The target was a DUF1643 domain-containing protein from Bacillaceae.

Target sequence: MGEKRLNRFGLNCTWDEGRGKVTFILCNHSIGDEGQADLTLRRCVNYARNWGYGSLDVVNLFPQITTDPSALIESQESRQGENDSYIIRSIEGADRVIFGWGEVEKRIPKRAGEVKALVPTEKQFCLSRTANGKYPRHPSRLRRDLLPVSWG

Starting minibinder sequence: MKKYKKIFKKFFKKLIKELKKTKNDSEALEVANKYEQELNKFLGKKAYFKIYVEYDDGKLFLFVGGMPGENLELSEKIKKLIFKEFSELLKLLE

This is the structural model for those sequences.
Amino acid sequence: MGEKRLNRFGLNCTWDEGRGKVTFILCNHSIGDEGQADLTLRRCVNYARNWGYGSLDVVNLFPQITTDPSALIESQESRQGENDSYIIRSIEGADRVIFGWGEVEKRIPKRAGEVKALVPTEKQFCLSRTANGKYPRHPSRLRRDLLPVSWG
Amino acid sequence: MKKYKKIFKKFFKKLIKELKKTKNDSEALEVANKYEQELNKFLGKKAYFKIYVEYDDGKLFLFVGGMPGENLELSEKIKKLIFKEFSELLKLLE
Repeated sequence: MGEKRLNRFGLNCTWDEGRGKVTFILCNHSIGDEGQADLTLRRCVNYARNWGYGSLDVVNLFPQITTDPSALIESQESRQGENDSYIIRSIEGADRVIFGWGEVEKRIPKRAGEVKALVPTEKQFCLSRTANGKYPRHPSRLRRDLLPVSWG
Repeated sequence: MKKYKKIFKKFFKKLIKELKKTKNDSEALEVANKYEQELNKFLGKKAYFKIYVEYDDGKLFLFVGGMPGENLELSEKIKKLIFKEFSELLKLLE
């Protein structure tokens, strides 16, 4: 029964195929975050729509669905190879890639670095950085009118 | 996958028809939730979809997001088909 909500590799939203695609890379999905996941997706859709895109991917560093990001196994997730394939296809089809996994990167620097390396430098963006400038902020509580800023 | 194409096309036509009868976020959300539940019941473990709707400045916006199920290859085929049928119907609505 809980297996229907399984590992989640990504989410697509498309409302106008002719307008290009943006990809958001976040950390993972959470069961306890179903309402918050809806808010996060709506925020990402609103950003993509406001920027003039017709399609959105939300992909994740990890395919696991968990309420505790600290329980993620950085290099041992059994479906990580499938997740990487999904991420790569999303990046290839995207005009811009928005990093948004937040400070959880402190615990998973190896995984975050691996995923950053998959994204061509000219496609690397974020909405905002944390105060120390090191980490890409998660979209869920940011201003709705932000424009993407270059990451690299 | 021709069976799925006809089913999804009929499904989204019904969804859009019912959404057009709504006048506010509450009514639209109720319709969207009903159709989301029905779609996911039909799909089972093949995929999972979320249907989002909101009124913004008097205009109805409808978004459909898809997540893969147990079999990634099958899930991708289903997602592509749903997005294709959904996008085609949105274009007809202008």

All structures and outcomes described here were computed from a structural model, and none was verified by measurement.

Phe61Tyr was predicted to leave binding about the same as in the starting design. Phe61, on the binder's second strand, lay against Arg49 on a target helix. Tyrosine keeps the aromatic ring that can rest on an arginine side chain and adds only a hydroxyl, which may be why it made little difference. The mutant could not be placed reliably on the target, however, so its contacts were unknown. The starting design remained the parent sequence, the best so far and the basis for the next mutant.

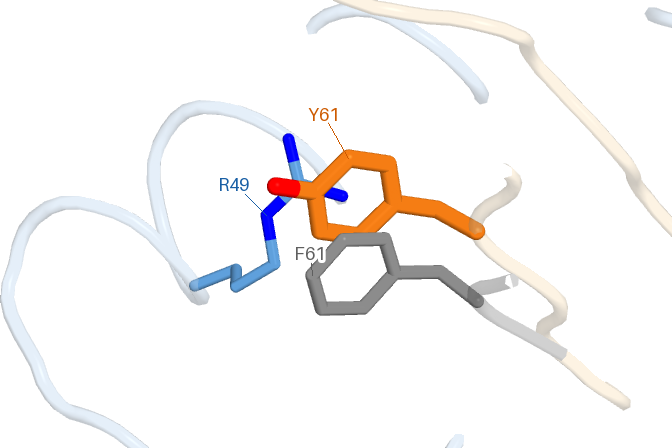
Phe61Tyr beside target Arg49, with the old side chain in gray, the new one in orange and the target's residue in blue. These views use one predicted model apiece and draw its polar contacts as dashes; the text follows the consensus of the predictions, so the two can differ.

Gly65Leu + Pro68Asp was a poorer predicted binder than the parent sequence. Both positions lay on the second strand, where Gly65 only grazed target Leu11, Asn12 and Cys13, and Pro68 rested on target Phe9. The mutant gave no dependable bound structure. Trading proline's nonpolar ring for a carboxylate beside an aromatic side chain could have been costly, but the effect could not be separated from that of the leucine. Neither substitution was kept.

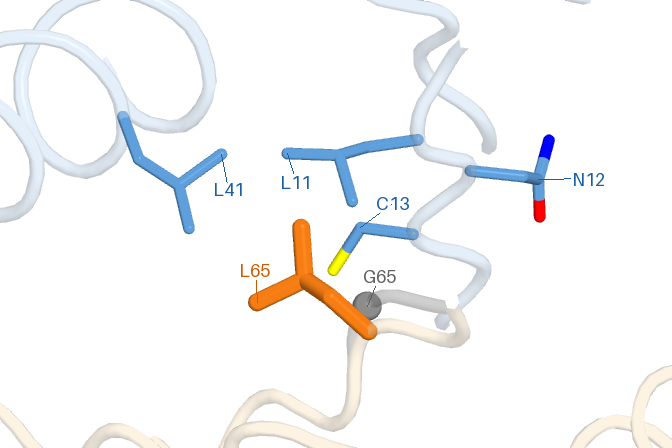
Gly65Leu with target Leu11, Asn12, Cys13 and Leu41.

Lys79Gly + Phe83Pro was predicted to impair binding. On the binder's third helix, Lys79 had donated a hydrogen bond to target Tyr86, while Phe83 had covered Asn12, Cys13 and Thr14 on a target strand. How the mutant would sit was uncertain. Besides removing both side chains, it introduced the two residues least suited to a helix: glycine is very flexible, and proline lacks the amide hydrogen that helical hydrogen bonding needs. Lost contacts, a disturbed helix or both could have been responsible, and the pair was dropped.

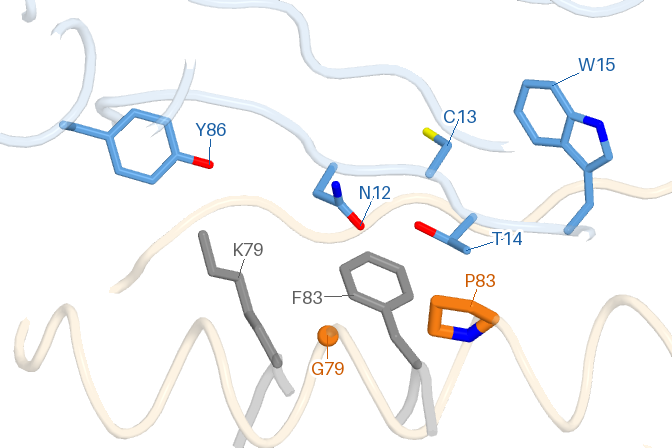
Lys79Gly + Phe83Pro with target Asn12, Cys13, Thr14, Trp15 and Tyr86.

Met67Asp made little difference to predicted binding. Met67, on the second strand, had leaned on target Arg8 and Leu11. The aspartate stayed against Arg8 and formed salt bridges with it and with target Arg5, but no longer rested on Leu11. Nearby, binder Pro68 gained a contact with target Tyr86. The new charge pairs may only have repaid the loss of nonpolar contact and the cost of taking a carboxylate partly out of water. The parent sequence kept its methionine.

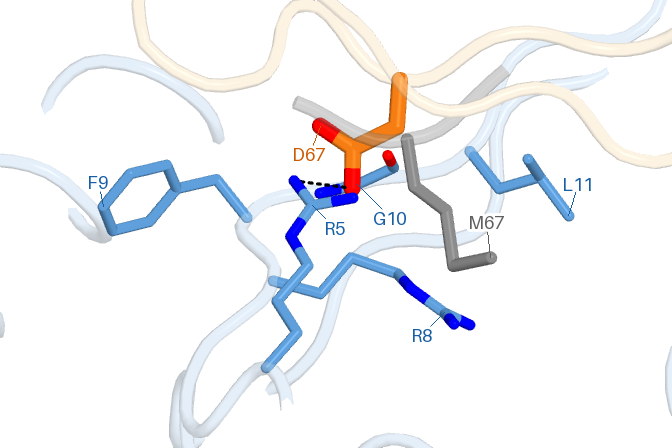
Met67Asp among target Arg5, Arg8, Phe9, Gly10 and Leu11.

Phe61Gln was neither a better nor a poorer predicted binder. It replaced the ring that lay on target Arg49 with a flexible, polar amide, and the modelled complex was too uncertain to show where that amide went. Together with the tyrosine result, this suggested that position 61 did not strictly need phenylalanine in this background, though neither alternative offered a reason to replace it.

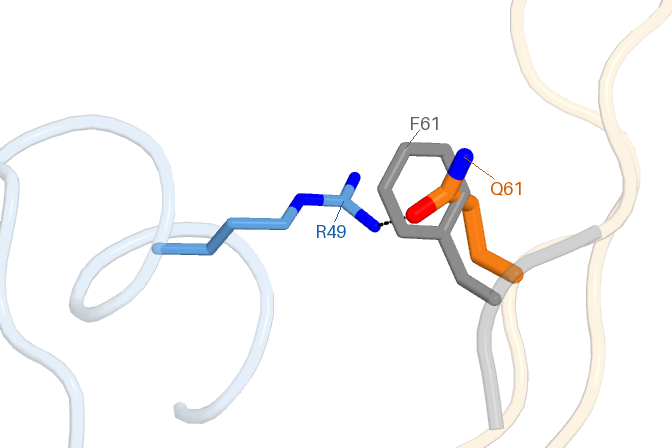
Phe61Gln next to target Arg49.

With Glu70Tyr, predicted binding was essentially unchanged. Glu70, in the binder loop between the second strand and third helix, had been linked to target Arg79 by a hydrogen bond involving the backbone. The tyrosine lacked that bond and merely brushed target Leu6. A large ring generally helps only when it has a surface to lie on, and this one apparently found little. Glu70 was retained.

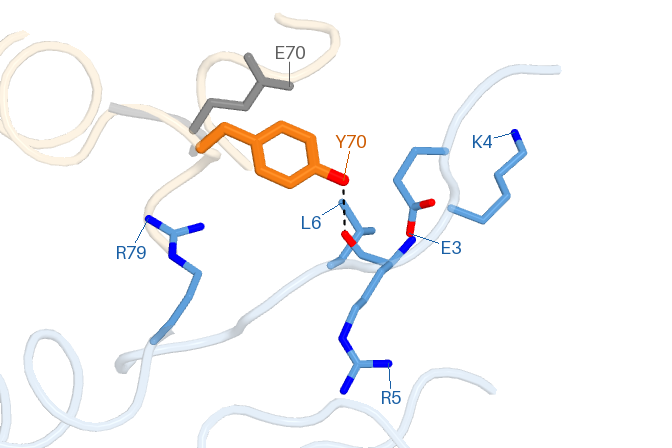
Glu70Tyr with target Glu3, Lys4, Arg5, Leu6 and Arg79.

Phe83Tyr was predicted to bind about as well as the parent sequence. The original ring reached from the third helix across target Asn12, Cys13 and Thr14. A tyrosine could in principle cover the same stretch, but no trustworthy placement of the mutant was obtained to show this or to reveal a partner for the hydroxyl. The substitution was not carried forward.

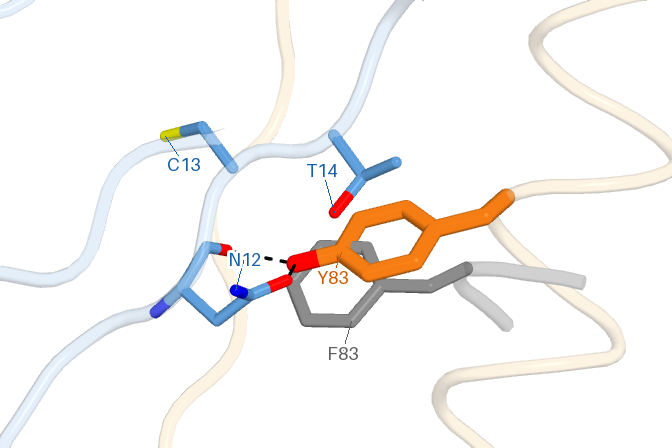
Phe83Tyr alongside target Asn12, Cys13 and Thr14.

Gly65Tyr + Phe86Tyr had no clear effect on predicted binding. Where binder Gly65 had scarcely reached the target, the new tyrosine packed against target Leu11, Cys13, Leu41 and Val45. On the binder's third helix, Phe86 had only skimmed target Thr14, whereas its replacement lay on both Cys13 and Thr14. The binder also shifted, bringing its Glu54 against target Arg42 and its Ser87 against target Trp15. At the same time, binder Asp56 lost its salt bridge to target Arg49, and binder Leu72 left target Glu82. Gains and losses may have cancelled, and neither substitution was kept. The mutant did show that a large residue could fit at position 65, so bulk alone was an unlikely explanation for the result with Gly65Leu + Pro68Asp.

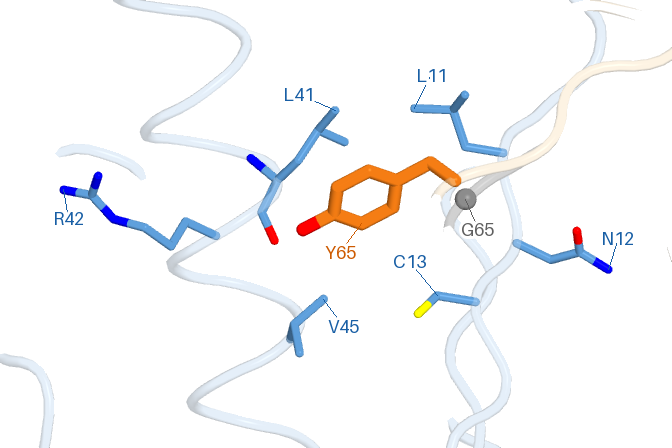
Gly65Tyr with target Leu11, Asn12, Cys13, Leu41, Arg42 and Val45.

Ser87Lys left predicted binding much as it was. Ser87, on the third helix, had touched Glu17 in a target loop, and the lysine turned that contact into a salt bridge, while binder Leu72 lost contact with target Glu82. Surface salt bridges often bring little net benefit because water already solvates both charges well, which may have been the case here. The parent sequence stayed the same.

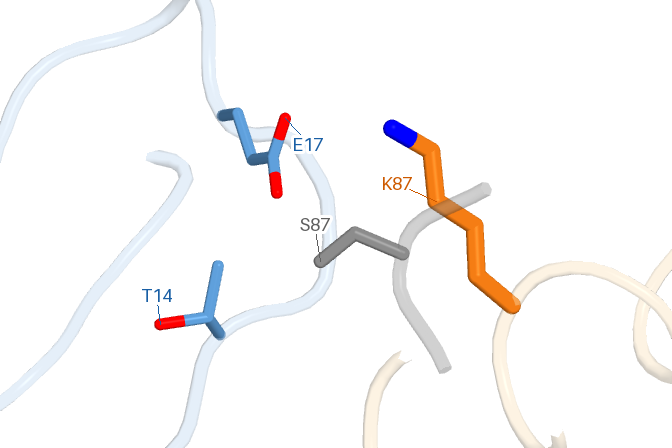
Ser87Lys near target Thr14 and Glu17.

Leu90Lys was predicted to boost binding greatly. Leu90, near the end of the third helix, had rested on target Trp15. The lysine preserved that packing and added a hydrogen bond to the Trp15 backbone. Its chemistry suits both roles, since the methylene chain can lie along a ring while the terminal amine reaches a carbonyl oxygen.

Further contacts appeared along the adjoining target strand. Binder Val64 formed a backbone-to-backbone hydrogen bond with target Thr14, binder Lys79 hydrogen-bonded to target Asn12, and binder Phe86 settled onto Thr14, although binder Leu72 parted from target Glu82. A reasonable inference was that anchoring the end of the helix seated both it and the second strand more closely on the target. This mutant became the parent sequence.

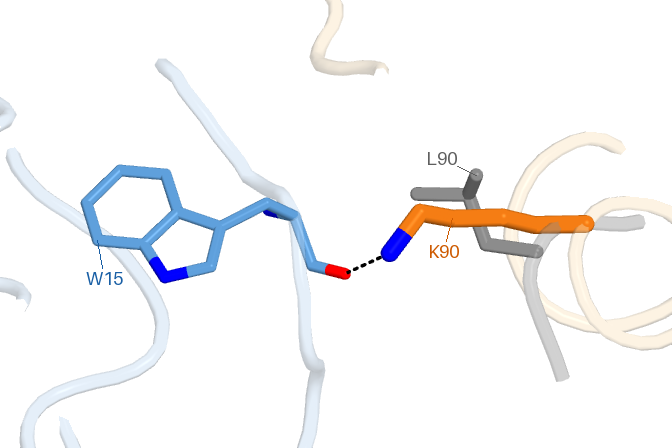
Leu90Lys beside target Trp15.

Glu54Leu was a far poorer predicted binder than the new parent sequence. Glu54, on the binder's first strand, had formed a salt bridge with Arg42 on a target helix, and the mutant had no reliably modelled position on the target. Leucine is similar in size to glutamate but cannot pair with a charge, so it probably suited this arginine-bearing surface badly. The glutamate stayed.

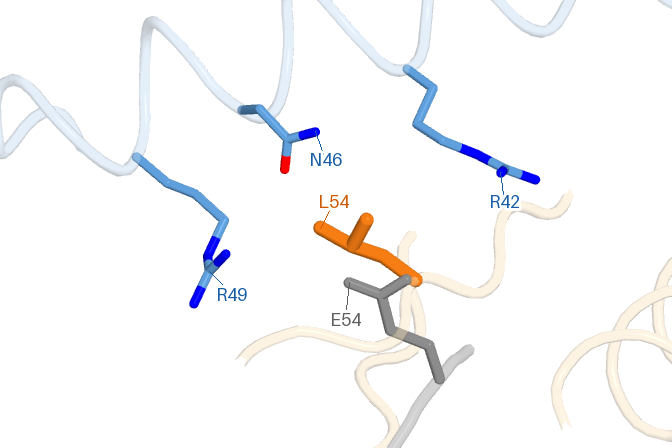
Glu54Leu with target Arg42, Asn46 and Arg49.

Phe63Tyr was predicted to diminish binding. From the second strand, Phe63 contacted a largely nonpolar patch made of target Cys13, Trp15 and Val45, and the tyrosine touched the same residues. The differences lay on the third helix, where binder Ser87 lost a hydrogen bond to target Glu17 and binder Lys90 lost its bond to the Trp15 backbone. The added hydroxyl may have made the side chain too long or too polar for the site, disturbing the neighbouring helix contacts. The substitution was set aside.

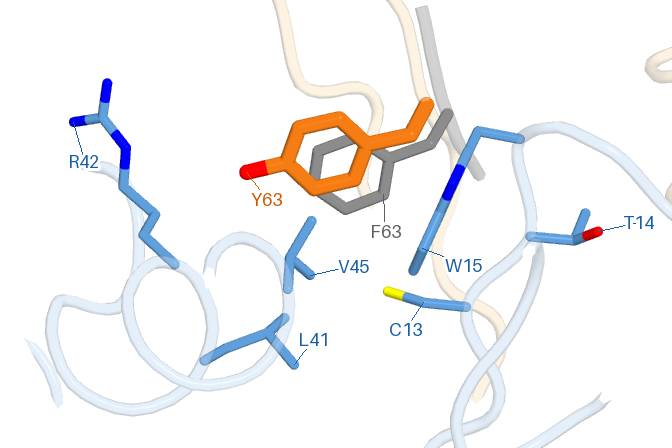
Phe63Tyr with target Cys13, Thr14, Trp15, Leu41, Arg42 and Val45.

Asp56Glu + Phe63Ala was predicted to improve binding. On the first strand, Glu56 maintained the aspartate's salt bridge to target Arg49 with a side chain one methylene longer. Ala63 still touched target Trp15 but gave up Cys13 and Val45, and binder Leu72 regained its contact with target Glu82. The longer acid may have reached Arg49 more comfortably, or the smaller residue at position 63 may have relieved crowding, a reading consistent with the tyrosine result there. Neither substitution was tested alone, so the credit belonged to the pair, and both entered the parent sequence.

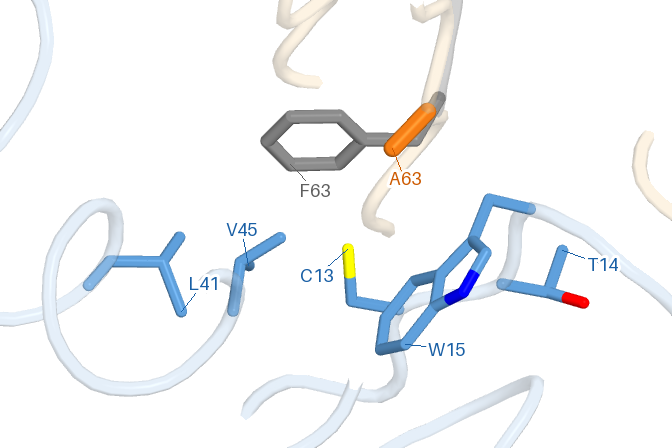
Phe63Ala with target Cys13, Thr14, Trp15, Leu41 and Val45.

Gly66Val was a better predicted binder than that parent sequence. Glycine and valine made the same backbone-to-backbone hydrogen bond from the second strand to target Asn12. Elsewhere, binder Lys79 gained packing against Asn12 and binder Phe83 against target Cys13, while binder Glu76 lost a hydrogen bond to target Tyr86. Since the valine added no contact of its own, the benefit may have been conformational: beta-branched residues favor an extended backbone and can steady a strand that glycine leaves flexible. Val66 was carried forward.

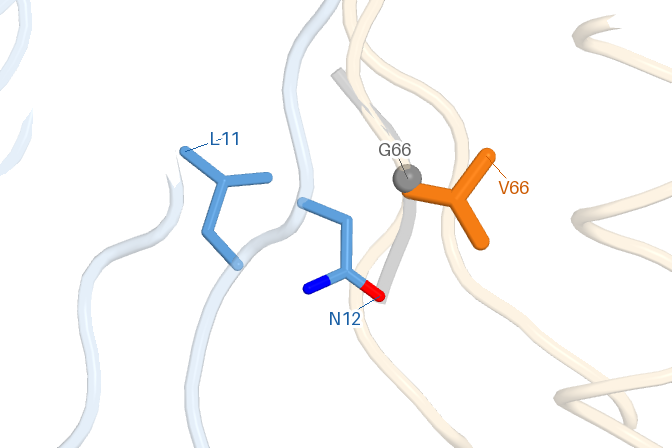
Gly66Val beside target Leu11 and Asn12.

Val66Ile produced no appreciable change in predicted binding. Isoleucine retained the backbone hydrogen bond to target Asn12, and its extra carbon found no new partner. The tie between two beta-branched residues fitted the idea that this position mattered mainly for the shape of the strand. Valine was kept.

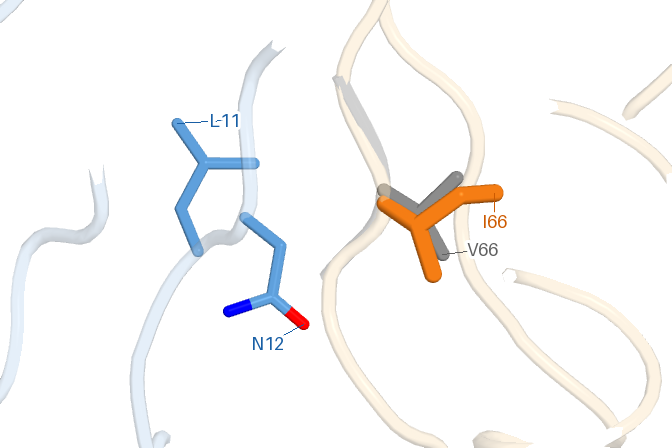
Val66Ile beside target Leu11 and Asn12.

The best design overall carried Asp56Glu + Phe63Ala + Gly66Val + Leu90Lys. It was a far better predicted binder than the starting design, and its interface was modelled with confidence.

Final sequence: MKKYKKIFKKFFKKLIKELKKTKNDSEALEVANKYEQELNKFLGKKAYFKIYVEYEDGKLFLAVGVMPGENLELSEKIKKLIFKEFSELKKLLE

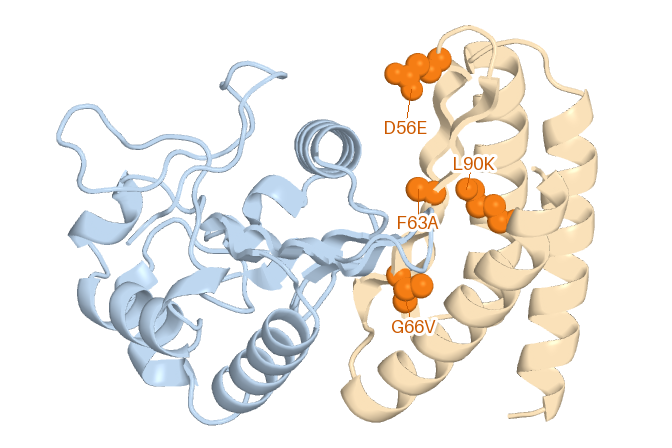
The whole final complex, with the target in pale blue, the binder in pale orange and the side chains that differ from the start as orange spheres.

The predictions favored a binder that held target Asn12 through Trp15 with both a strand and a helix. In the final design, binder Val64 and Val66 paired backbone to backbone with target Thr14 and Asn12, and a beta-branched residue was preferred to glycine at position 66. From the helix, Lys79 hydrogen-bonded to Asn12, the rings of Phe83 and Phe86 covered the same target segment, and Lys90, the substitution with the largest predicted gain, reached the Trp15 backbone. On the second strand, binder Met67 and Pro68 supplied nonpolar contacts to target Leu11 and Phe9, and binder Phe61 lay on target Trp15, Val45 and Arg49.

Opposite target Arg42 and Arg49, the predictions favored acidic side chains at binder positions 54 and 56, with Glu56 accompanied by a small residue at 63. The case for Glu54 rested on its leucine mutant, as its salt bridge was not among the final design's contacts. The changes to avoid were leucine at 54, tyrosine at 63, glycine and proline together at 79 and 83, and Gly65Leu combined with Pro68Asp. New salt bridges from positions 67 and 87 and the added packing of tyrosines at 65 and 86 brought no predicted advantage where they were tried, so the results favored securing the target's backbone and matching the charge of its helix over simply adding contacts.